# Antibody Fv against a YbaB/EbfC family protein

The target is a YbaB/EbfC DNA-binding family protein from Halobacteriales.

Target sequence: MHGNTPHAGPEDGPVELEPEERRALRSDLAAVTNEARALLPDGYLVGGEIVEGTDGPAGTVAVRPPVGAVVSVDLSGEATTAELARHLAAAAALETKRNSGTVDQRAR

Starting Fv, numbered sequentially along each chain: VH: QVQLVESGGGVVQPGRSLRLSCAASGFTFSEVNMHWVRQAPGKGLEWVAVIKEDEDNKYYADSVKGRFTISRDNSKNTLYLQMNSLRAEDTAVYYCARQSNLLRFGRTLFSIWGQGTMVTVSS VL: DIQMTQSPSTLSASVGDRVTITCRASQSISSYLAWYQQKPGKAPKLLIYKASKLYSGVPLRFSGSGSGTEFTLTISSLQPDDFATYYCQQDYSGATFGQGTKVEIK

Backbone model:
């Protein structure tokens, strides 16, 4: 059966993921999550979830830094799980730096 | 500037061997599956072989099984195809191709291709 | 094995024409269908994946549609750069290519 979130368009609703595909998506989420946690010090909260997208279920991994806004990355495009984890960790660390006492951009 | 460059093609007699190489750059080679795909003159594309990122998992088309060996050296960012017992029907341009992560389900999709190397097997 | 059949084998068209190429699978492949463009002496280039998604850098005049067993590639207004051979490929189970459709200058 397809999911509960149909899409408007000239075709039927979104294509449901097969069980194998859903398992692979969860495995990729876990990999990105675990690798990002390993790259970040204590005080960063990392979590992943499957969300409903326009093209069916999609994966998102987010990091809540100790200060600043949550940053996230979608499991899309050509990047590997390791590349996504490195980019996500770098973005989260930058968010902490930017929100630690109003840093002047030119100082760096 | 993702790039794949094949080499090692040439003209050989039936029954002989040839080794193809594919040099990869601009991406993390050790984290992706790599393929060989061939195209006989005036014909369509035919998948030949895959090797997974861990260097140990290999699969072949029936037409080459037992004669061809795919391998990789992740420390040199290089993919190889050892072609033994070559036949006239192996005459083709051989492309190396990177398996795409666009679908994230292990689907065999080819987003990046080399320019190919020509193998001619003739008497 | 899943067999892929393209039609037509050859198509003559003029710049500005709307071009449609059809690909049929011997069994349902859901939406796991890709389209490639190949020019003489060059490697194939990915155009469309998952039946309808444009690969990065592909002009918007290209579009794909279909699911199950029948798929189409459409070029809304043919440009000089679009004269090439087009291949469909299923990625539902392994990889199987269609035999190709050559788009030539009329």
């Amino acid at each position: 059966m397809h999911g509960n979130t149909p899409h408007a368009g000239p075709e039927d609703g979104p294509v449901e993921l097969e069980p194998e595909e859903r398992r692979a998506l969860r495995s990729d989420l876990a990999a990105v999550t675990n690798e990002a946690r390993a790259l970040l010090p204590d005080g960063y909260l990392v979590g992943g979830e499957i969300v409903e997208g326009t093209d069916g279920p999609a994966g998102t991994v987010a990091v809540r830094p100790p200060v600043g806004a949550v940053v996230s990355v979608d499991l899309s495009g050509e990047a590997t799980t390791a590349e996504l984890a490195r980019h996500l960790a770098a973005a989260a660390a930058l968010e902490t730096k930017r929100n630690s006492g109003t840093v002047d951009q030119r100082a760096r | 500037q993702v790039q794949l460059v094949e080499s090692g093609g040439g003209v050989v007699q039936p029954g002989r061997s040839l080794r193809l190489s594919c040099a990869a750059s601009g991406f993390t080679f050790s984290e992706v599956n790599m393929h060989w795909v061939r195209q006989a003159p005036g014909k369509g594309l035919e998948w030949v072989a895959v090797i997974k990122e861990d260097e140990d998992n290999k699969y072949y088309a029936d037409s080459v099984k037992g004669r061809f060996t795919i391998s990789r050296d992740n420390s040199k960012n290089t993919l190889y195809l050892q072609m033994n017992s070559l036949r006239a029907e192996d005459t083709a341009v051989y492309y190396c191709a990177r398996q795409s992560n666009l679908l994230r389900f292990g689907r065999t999709l080819f987003s990046i291709w080399g320019q190919g190397t020509m193998v001619t097997v003739s008497s | 094995d899943i067999q892929m059949t393209q039609s037509p084998s050859t198509l003559s068209a003029s710049v500005g024409d709307r071009v449609t190429i059809t690909c049929r699978a011997s069994q349902s492949i859901s939406s796991y269908l890709a389209w490639y463009q190949q020019k003489p002496g060059k490697a194939p280039k990915l155009l469309i994946y998952k039946a309808s998604k444009l690969y990065s850098g592909v002009p918007l005049r290209f579009s794909g549609s279909g699911s199950g067993t029948e798929f189409t590639l459409t070029i809304s207004s043919l440009q000089p750069d679009d004269f090439a051979t087009y291949y469909c490929q299923q990625d539902y189970s392994g990889a199987t290519f269609g035999q190709g459709t050559k788009v030539e200058i009329k």

All structures and binding outcomes here are computed, not measured.

## Heavy-chain contact loops

The first mutant combines heavy-chain T to D at position 28, L to F at 102 and F to H at 105, and predicted affinity decreases. In the starting template, T28 hydrogen-bonds to target E83, L102 rests on target G77 and E78, and F105 lies against target L17 and E21. The mutant cannot be placed reliably. An aspartate near E83 may be repelled, but no edit is isolated.

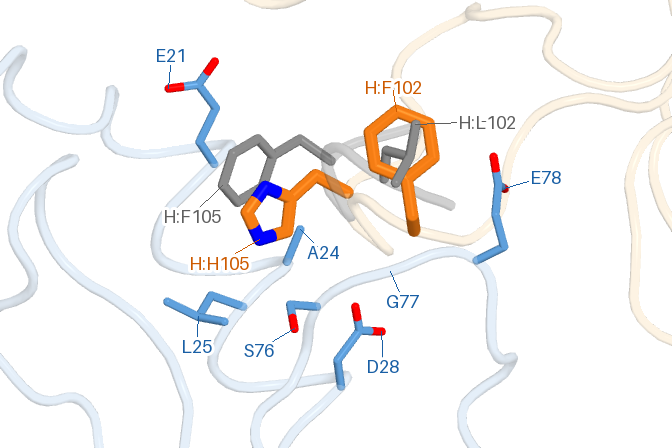
Heavy-chain F to H at 105 and L to F at 102, overlaid on the template pose, with old side chains gray, new ones orange and target residues, including E21 and E78, blue. Only one of the repeated predictions is pictured each time, with dashes for its possible hydrogen bonds; the text counts only contacts that most of the models share.

Heavy-chain R to K at position 104 is predicted to impair binding. The arginine lies against target L75 and hydrogen-bonds to the backbone of target G77 and A79, while the lysine mutant has no dependable pose. Both are positive, so arginine's shape and hydrogen bonding probably matter beyond its charge.

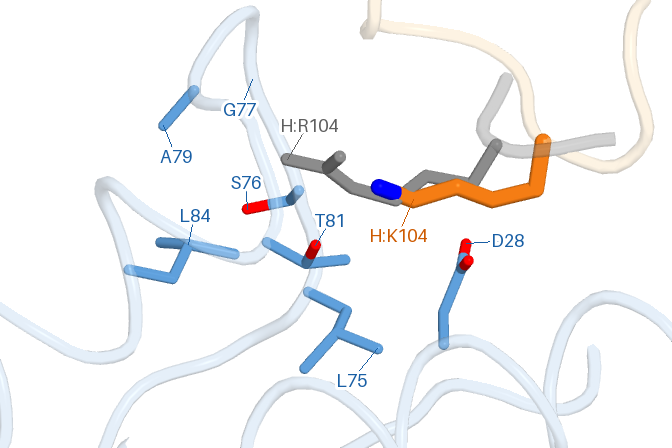
Heavy-chain R to K at 104, overlaid on the template pose near target L75, G77 and A79.

Heavy-chain F to T at position 105 gives a predicted gain and enters the template. Its contacts move from target L17 and E21 to E20 and E21, and the pose shifts. Salt bridges form from heavy-chain R104 to target D28 and from light-chain K50 to target E21, while heavy-chain R107 loses its bridge to E21. A small polar residue may suit this acidic helix better than an aromatic ring.

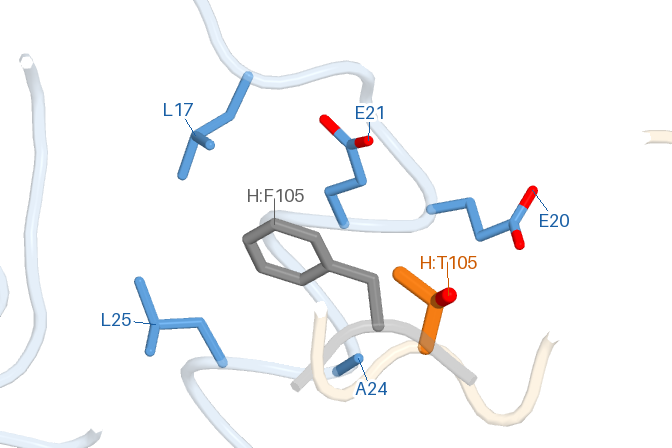
Heavy-chain F to T at 105, beside target L17, E20 and E21.

## The interface rim and the CDR-H3 tip

Heavy-chain E to D at position 31 and E to K at 53, with light-chain Y to S at 55, leave predicted affinity about the same and are not kept. D31 preserves the hydrogen bond to target T80 but loses both a salt bridge to target R86 and a close approach to like-charged target E83, effects that may cancel. Neither of the other new residues makes a lasting contact.

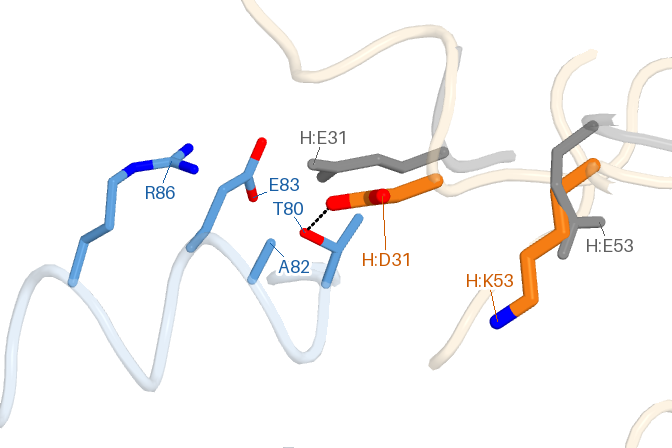
Heavy-chain E to D at 31 and E to K at 53, with target T80, E83 and R86.

Pairing heavy-chain F to Y at position 27 with light-chain L to Q at 54 is computed to be neutral, so the template stands. Although the pose shifts, either ring only grazes target E83, and position 54 stays out of steady contact.

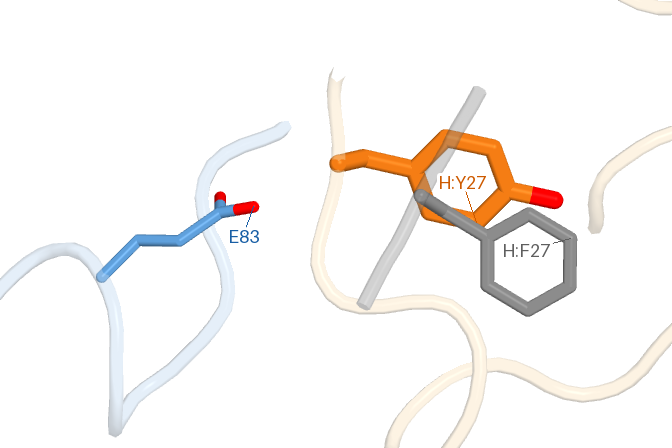
Heavy-chain F to Y at 27, near target E83.

Heavy-chain T to I at position 108 brings no clear predicted change and is dropped. The pose moves, but neither side chain engages the target consistently.

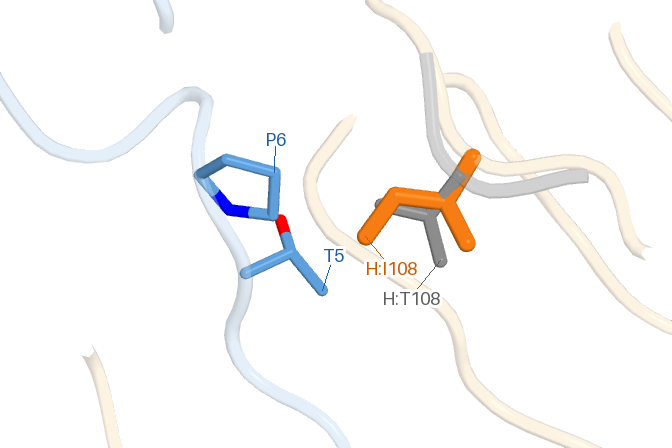
Heavy-chain T to I at 108, with the template overlaid on the new pose near target T5 and P6.

Heavy-chain L to F at position 102 with T to I at 105 produces a large predicted loss. In the template, L102 fits against target G77 and E78, and T105 against target E20 and E21. The mutant has no reliable placement. This happens in both mutants carrying F102, which suggests that the ring fits poorly, though it is never tried alone.

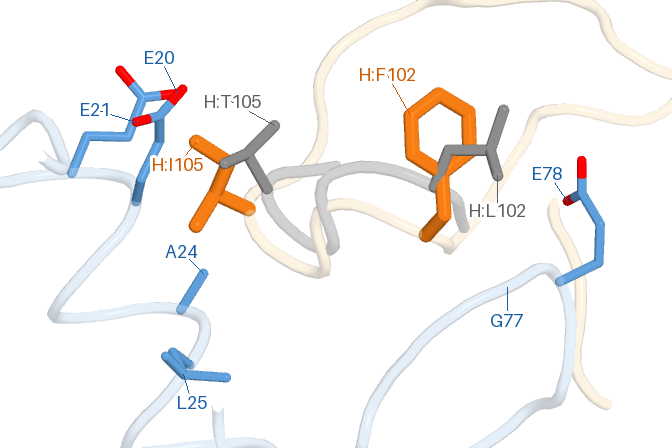
Heavy-chain L to F at 102 and T to I at 105, overlaid on the template pose near target E20, E21, G77 and E78.

## CDR-H1 and the light-chain loops

With heavy-chain E to D at position 31 and light-chain Y to K at both 32 and 92, predicted affinity increases, and this mutant becomes the template. K32 replaces tyrosine's hydrogen bond to target E21 with a salt bridge, while K92 has no steady partner. In the shifted pose, D31 keeps target T80 and adds hydrogen bonds to target T81 and the A82 backbone, though it loses target R86 and nears acidic target E35.

Heavy-chain N101 and R104 gain hydrogen bonds to the target backbone at A79 and S76 respectively, and R104 leaves target D28. Better charge matching and a closer hold on this loop may both contribute.

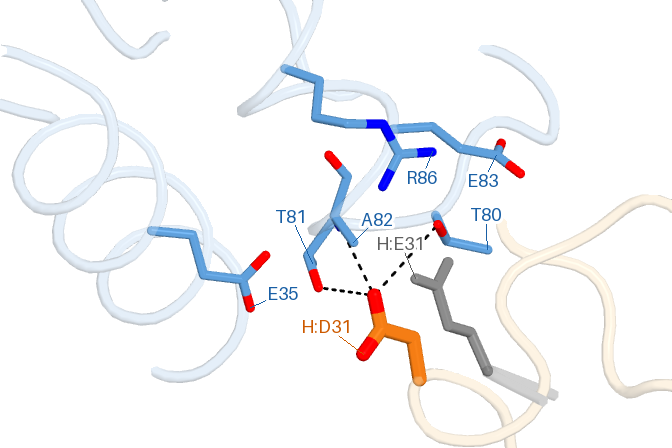
Heavy-chain E to D at 31, with target E35, T80, T81 and A82.

Heavy-chain F to I at position 27, with light-chain D to Y at 91 and A to P at 95, is computed to be favorable, and all are carried forward. None of the new residues contacts the target steadily, so any effect is presumably indirect. Elsewhere, heavy-chain R107 gains salt bridges to target E18 and E20, and heavy-chain R104 forms a backbone-to-backbone hydrogen bond with target L25.

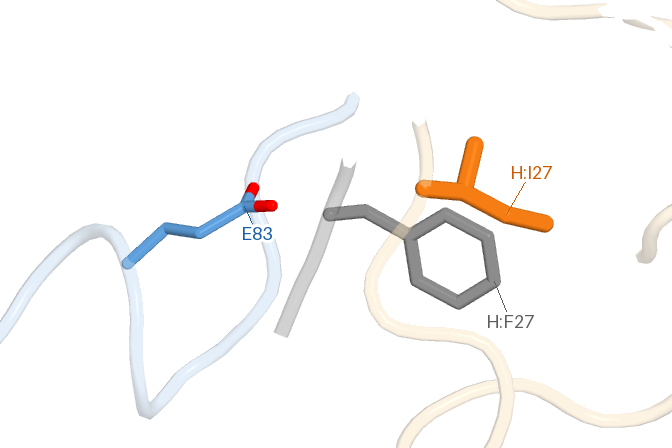
Heavy-chain F to I at 27, near target E83.

## Around the target's E78 loop and acidic helix

Heavy-chain G to D at position 106 is predicted to impair binding severely. The glycine brushes target A24, whereas the aspartate finds no stable partner. The pose shifts: heavy-chain R98 loses its salt bridge to target E78, and heavy-chain R104 trades target L25 and L75 for D28. The loop may need glycine's flexibility, and added negative charge probably suits this surface poorly.

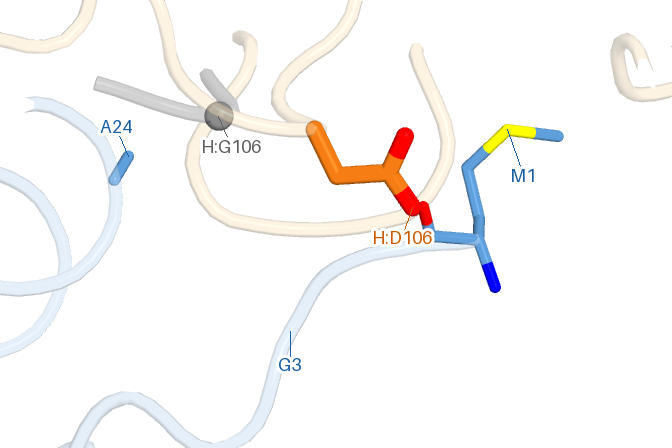
Heavy-chain G to D at 106, with target M1, G3 and A24.

After heavy-chain S to R at position 100 and R to Q at 104, predicted affinity decreases sharply. In the template, S100 hydrogen-bonds to target E78, and R104 to the backbone of target S76, G77 and A79. No trustworthy pose emerges for the mutant. Crowding at 100 and a shorter, neutral residue at 104 are both plausible causes.

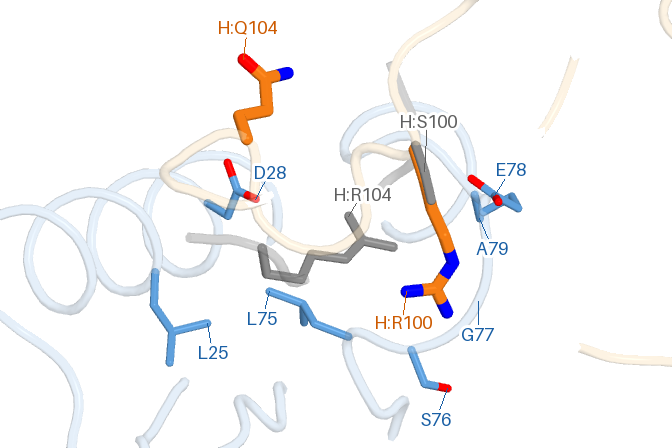
Heavy-chain S to R at 100 and R to Q at 104, overlaid on the template pose near target L75 to A79.

Heavy-chain S to D at position 111 with light-chain Y to N at 55 is computed to be strongly unfavorable. S111 hydrogen-bonds to target E78, which Y55 only skims. The mutant's placement is uncertain, but swapping a hydroxyl for a carboxylate beside E78 would be expected to cause repulsion.

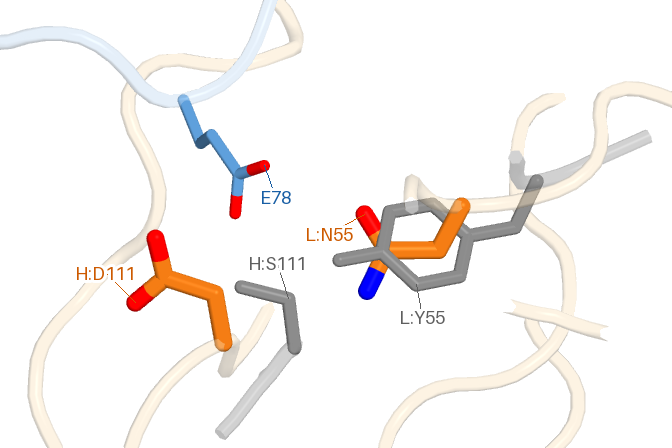
Heavy-chain S to D at 111 and light-chain Y to N at 55, around target E78.

Heavy-chain T to K at position 105 and G to V at 106 give a predicted loss. K105 gives up the contact with target E21, while V106 meets target E20. As the pose shifts, heavy-chain R104 lets go of target L25, L75 and S76 and pairs with target D28. Extra positive charge apparently does not make up for disturbing this loop.

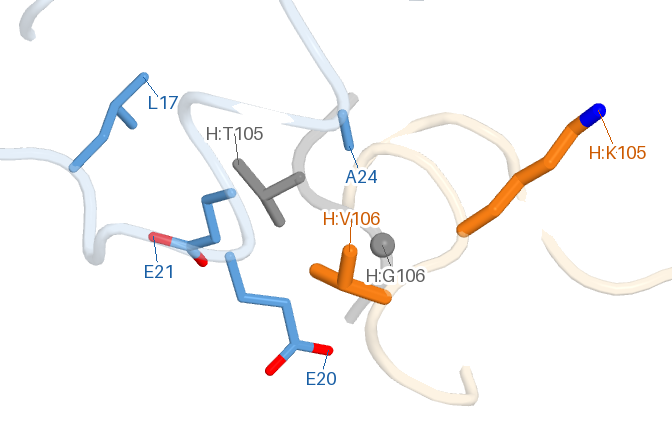
Heavy-chain T to K at 105 and G to V at 106, by target E20, E21 and A24.

Heavy-chain E to K at position 53 with light-chain Y to S at 55 is predicted to improve binding, and both join the template. K53 now lightly contacts target D28 and T81, S55 loses tyrosine's marginal contact with target E78, and heavy-chain R107 settles against target E20. Reversing the charge near D28 may help. These edits were neutral alongside heavy-chain E to D at 31 on an earlier template, so their value seems to depend on context.

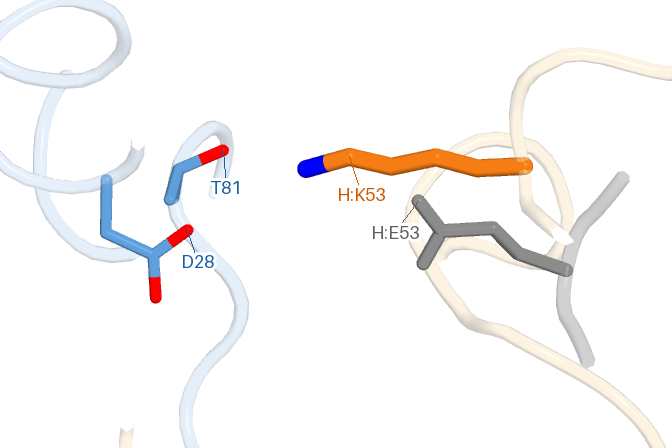
Heavy-chain E to K at 53, near target D28 and T81.

On this template, heavy-chain R to K at position 104 causes a large predicted loss. Lysine still reaches target L75 and the G77 and A79 backbone, but no longer hydrogen-bonds to target S76. The pose shifts, and heavy-chain N101 loses its bond to target A79. Arginine's branched guanidinium probably supports a network that lysine's amine cannot fully reproduce.

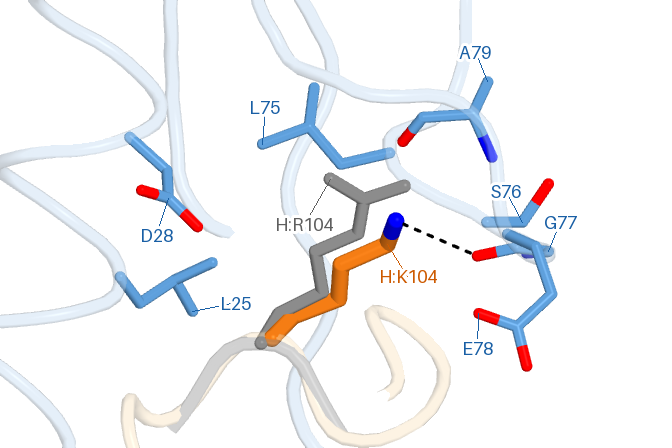
Heavy-chain R to K at 104, with target L75, S76, G77 and A79.

Predicted affinity decreases steeply with heavy-chain S to T at position 100, R to K at 107 and S to E at 111. T100 keeps the hydrogen bond to target E78. K107 retains salt bridges to target E18 and E20 but loses the one to E21. E111 replaces a hydrogen bond to target E78 with a like-charge encounter, a likely contributor given the earlier aspartate mutant, though neither acid is tested alone.

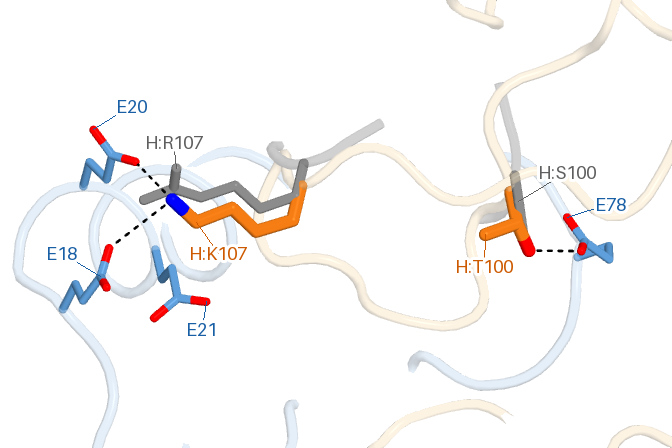
Heavy-chain R to K at 107 and S to T at 100, with target E18, E20, E21 and E78.

Heavy-chain T to R at position 28 with T to M at 105 is computed to be highly unfavorable. R28 loses threonine's hydrogen bond to target E83 and sits near positively charged target R86. M105 extends beyond target E21 to L17, L25 and P57, but this broader contact either does not help or is outweighed.

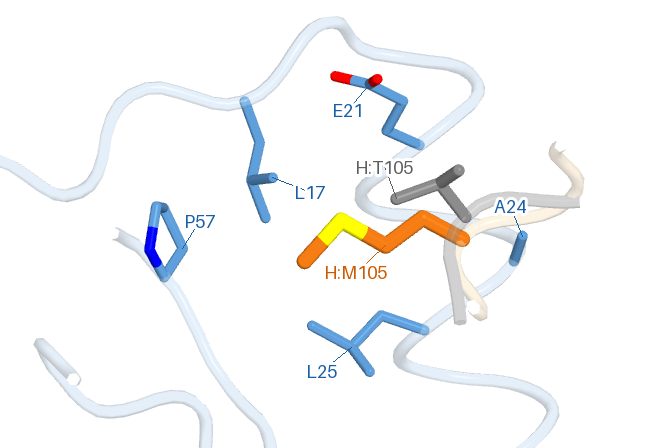
Heavy-chain T to M at 105, among target L17, E21, L25 and P57.

## The interface as a whole

The best design carries heavy-chain I27, D31, K53 and T105 with light-chain K32, S55, Y91, K92 and P95. It shows a large predicted gain over the start, and its interface is modelled with moderate confidence.

Final Fv: VH: QVQLVESGGGVVQPGRSLRLSCAASGITFSDVNMHWVRQAPGKGLEWVAVIKKDEDNKYYADSVKGRFTISRDNSKNTLYLQMNSLRAEDTAVYYCARQSNLLRTGRTLFSIWGQGTMVTVSS VL: DIQMTQSPSTLSASVGDRVTITCRASQSISSKLAWYQQKPGKAPKLLIYKASKLSSGVPLRFSGSGSGTEFTLTISSLQPDDFATYYCQQYKSGPTFGQGTKVEIK

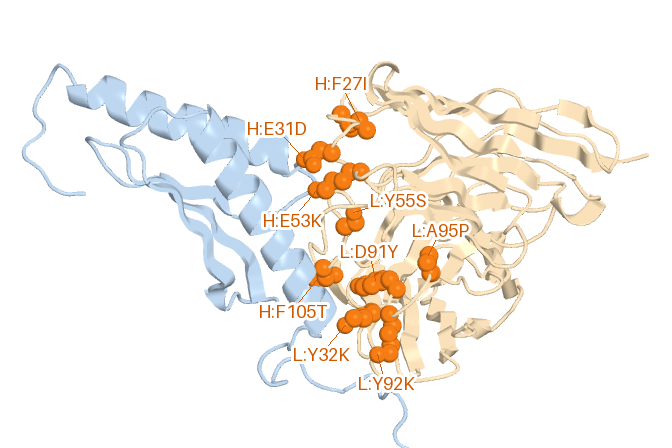
The final complex, with the target pale blue, the binder pale orange and side chains that differ from the start as orange spheres.

The predictions favor a CDR-H3 that surrounds the target loop from L75 to A79. Heavy-chain R98, S100, N101 and S111 give target E78 positive or neutral polar partners, heavy-chain L102 lies against the loop, and heavy-chain position 104 needs arginine to hold its backbone. Short polar side chains, heavy-chain T28 and D31, suit target T80 to E83.

The target's acidic E18, E20 and E21 favor positive partners in heavy-chain R107 and light-chain K32 and K92, the last of which bridges to E18 in the final model. Nearby, heavy-chain 105 does best as threonine and 106 as glycine. Light-chain K53 pairs with target D55.

The predictions argue against replacing heavy-chain R104, even with lysine, or G106. Less certainly, because the edits come in combination, they also disfavor an acid at heavy-chain 111, phenylalanine at 102 and a charged residue at 28.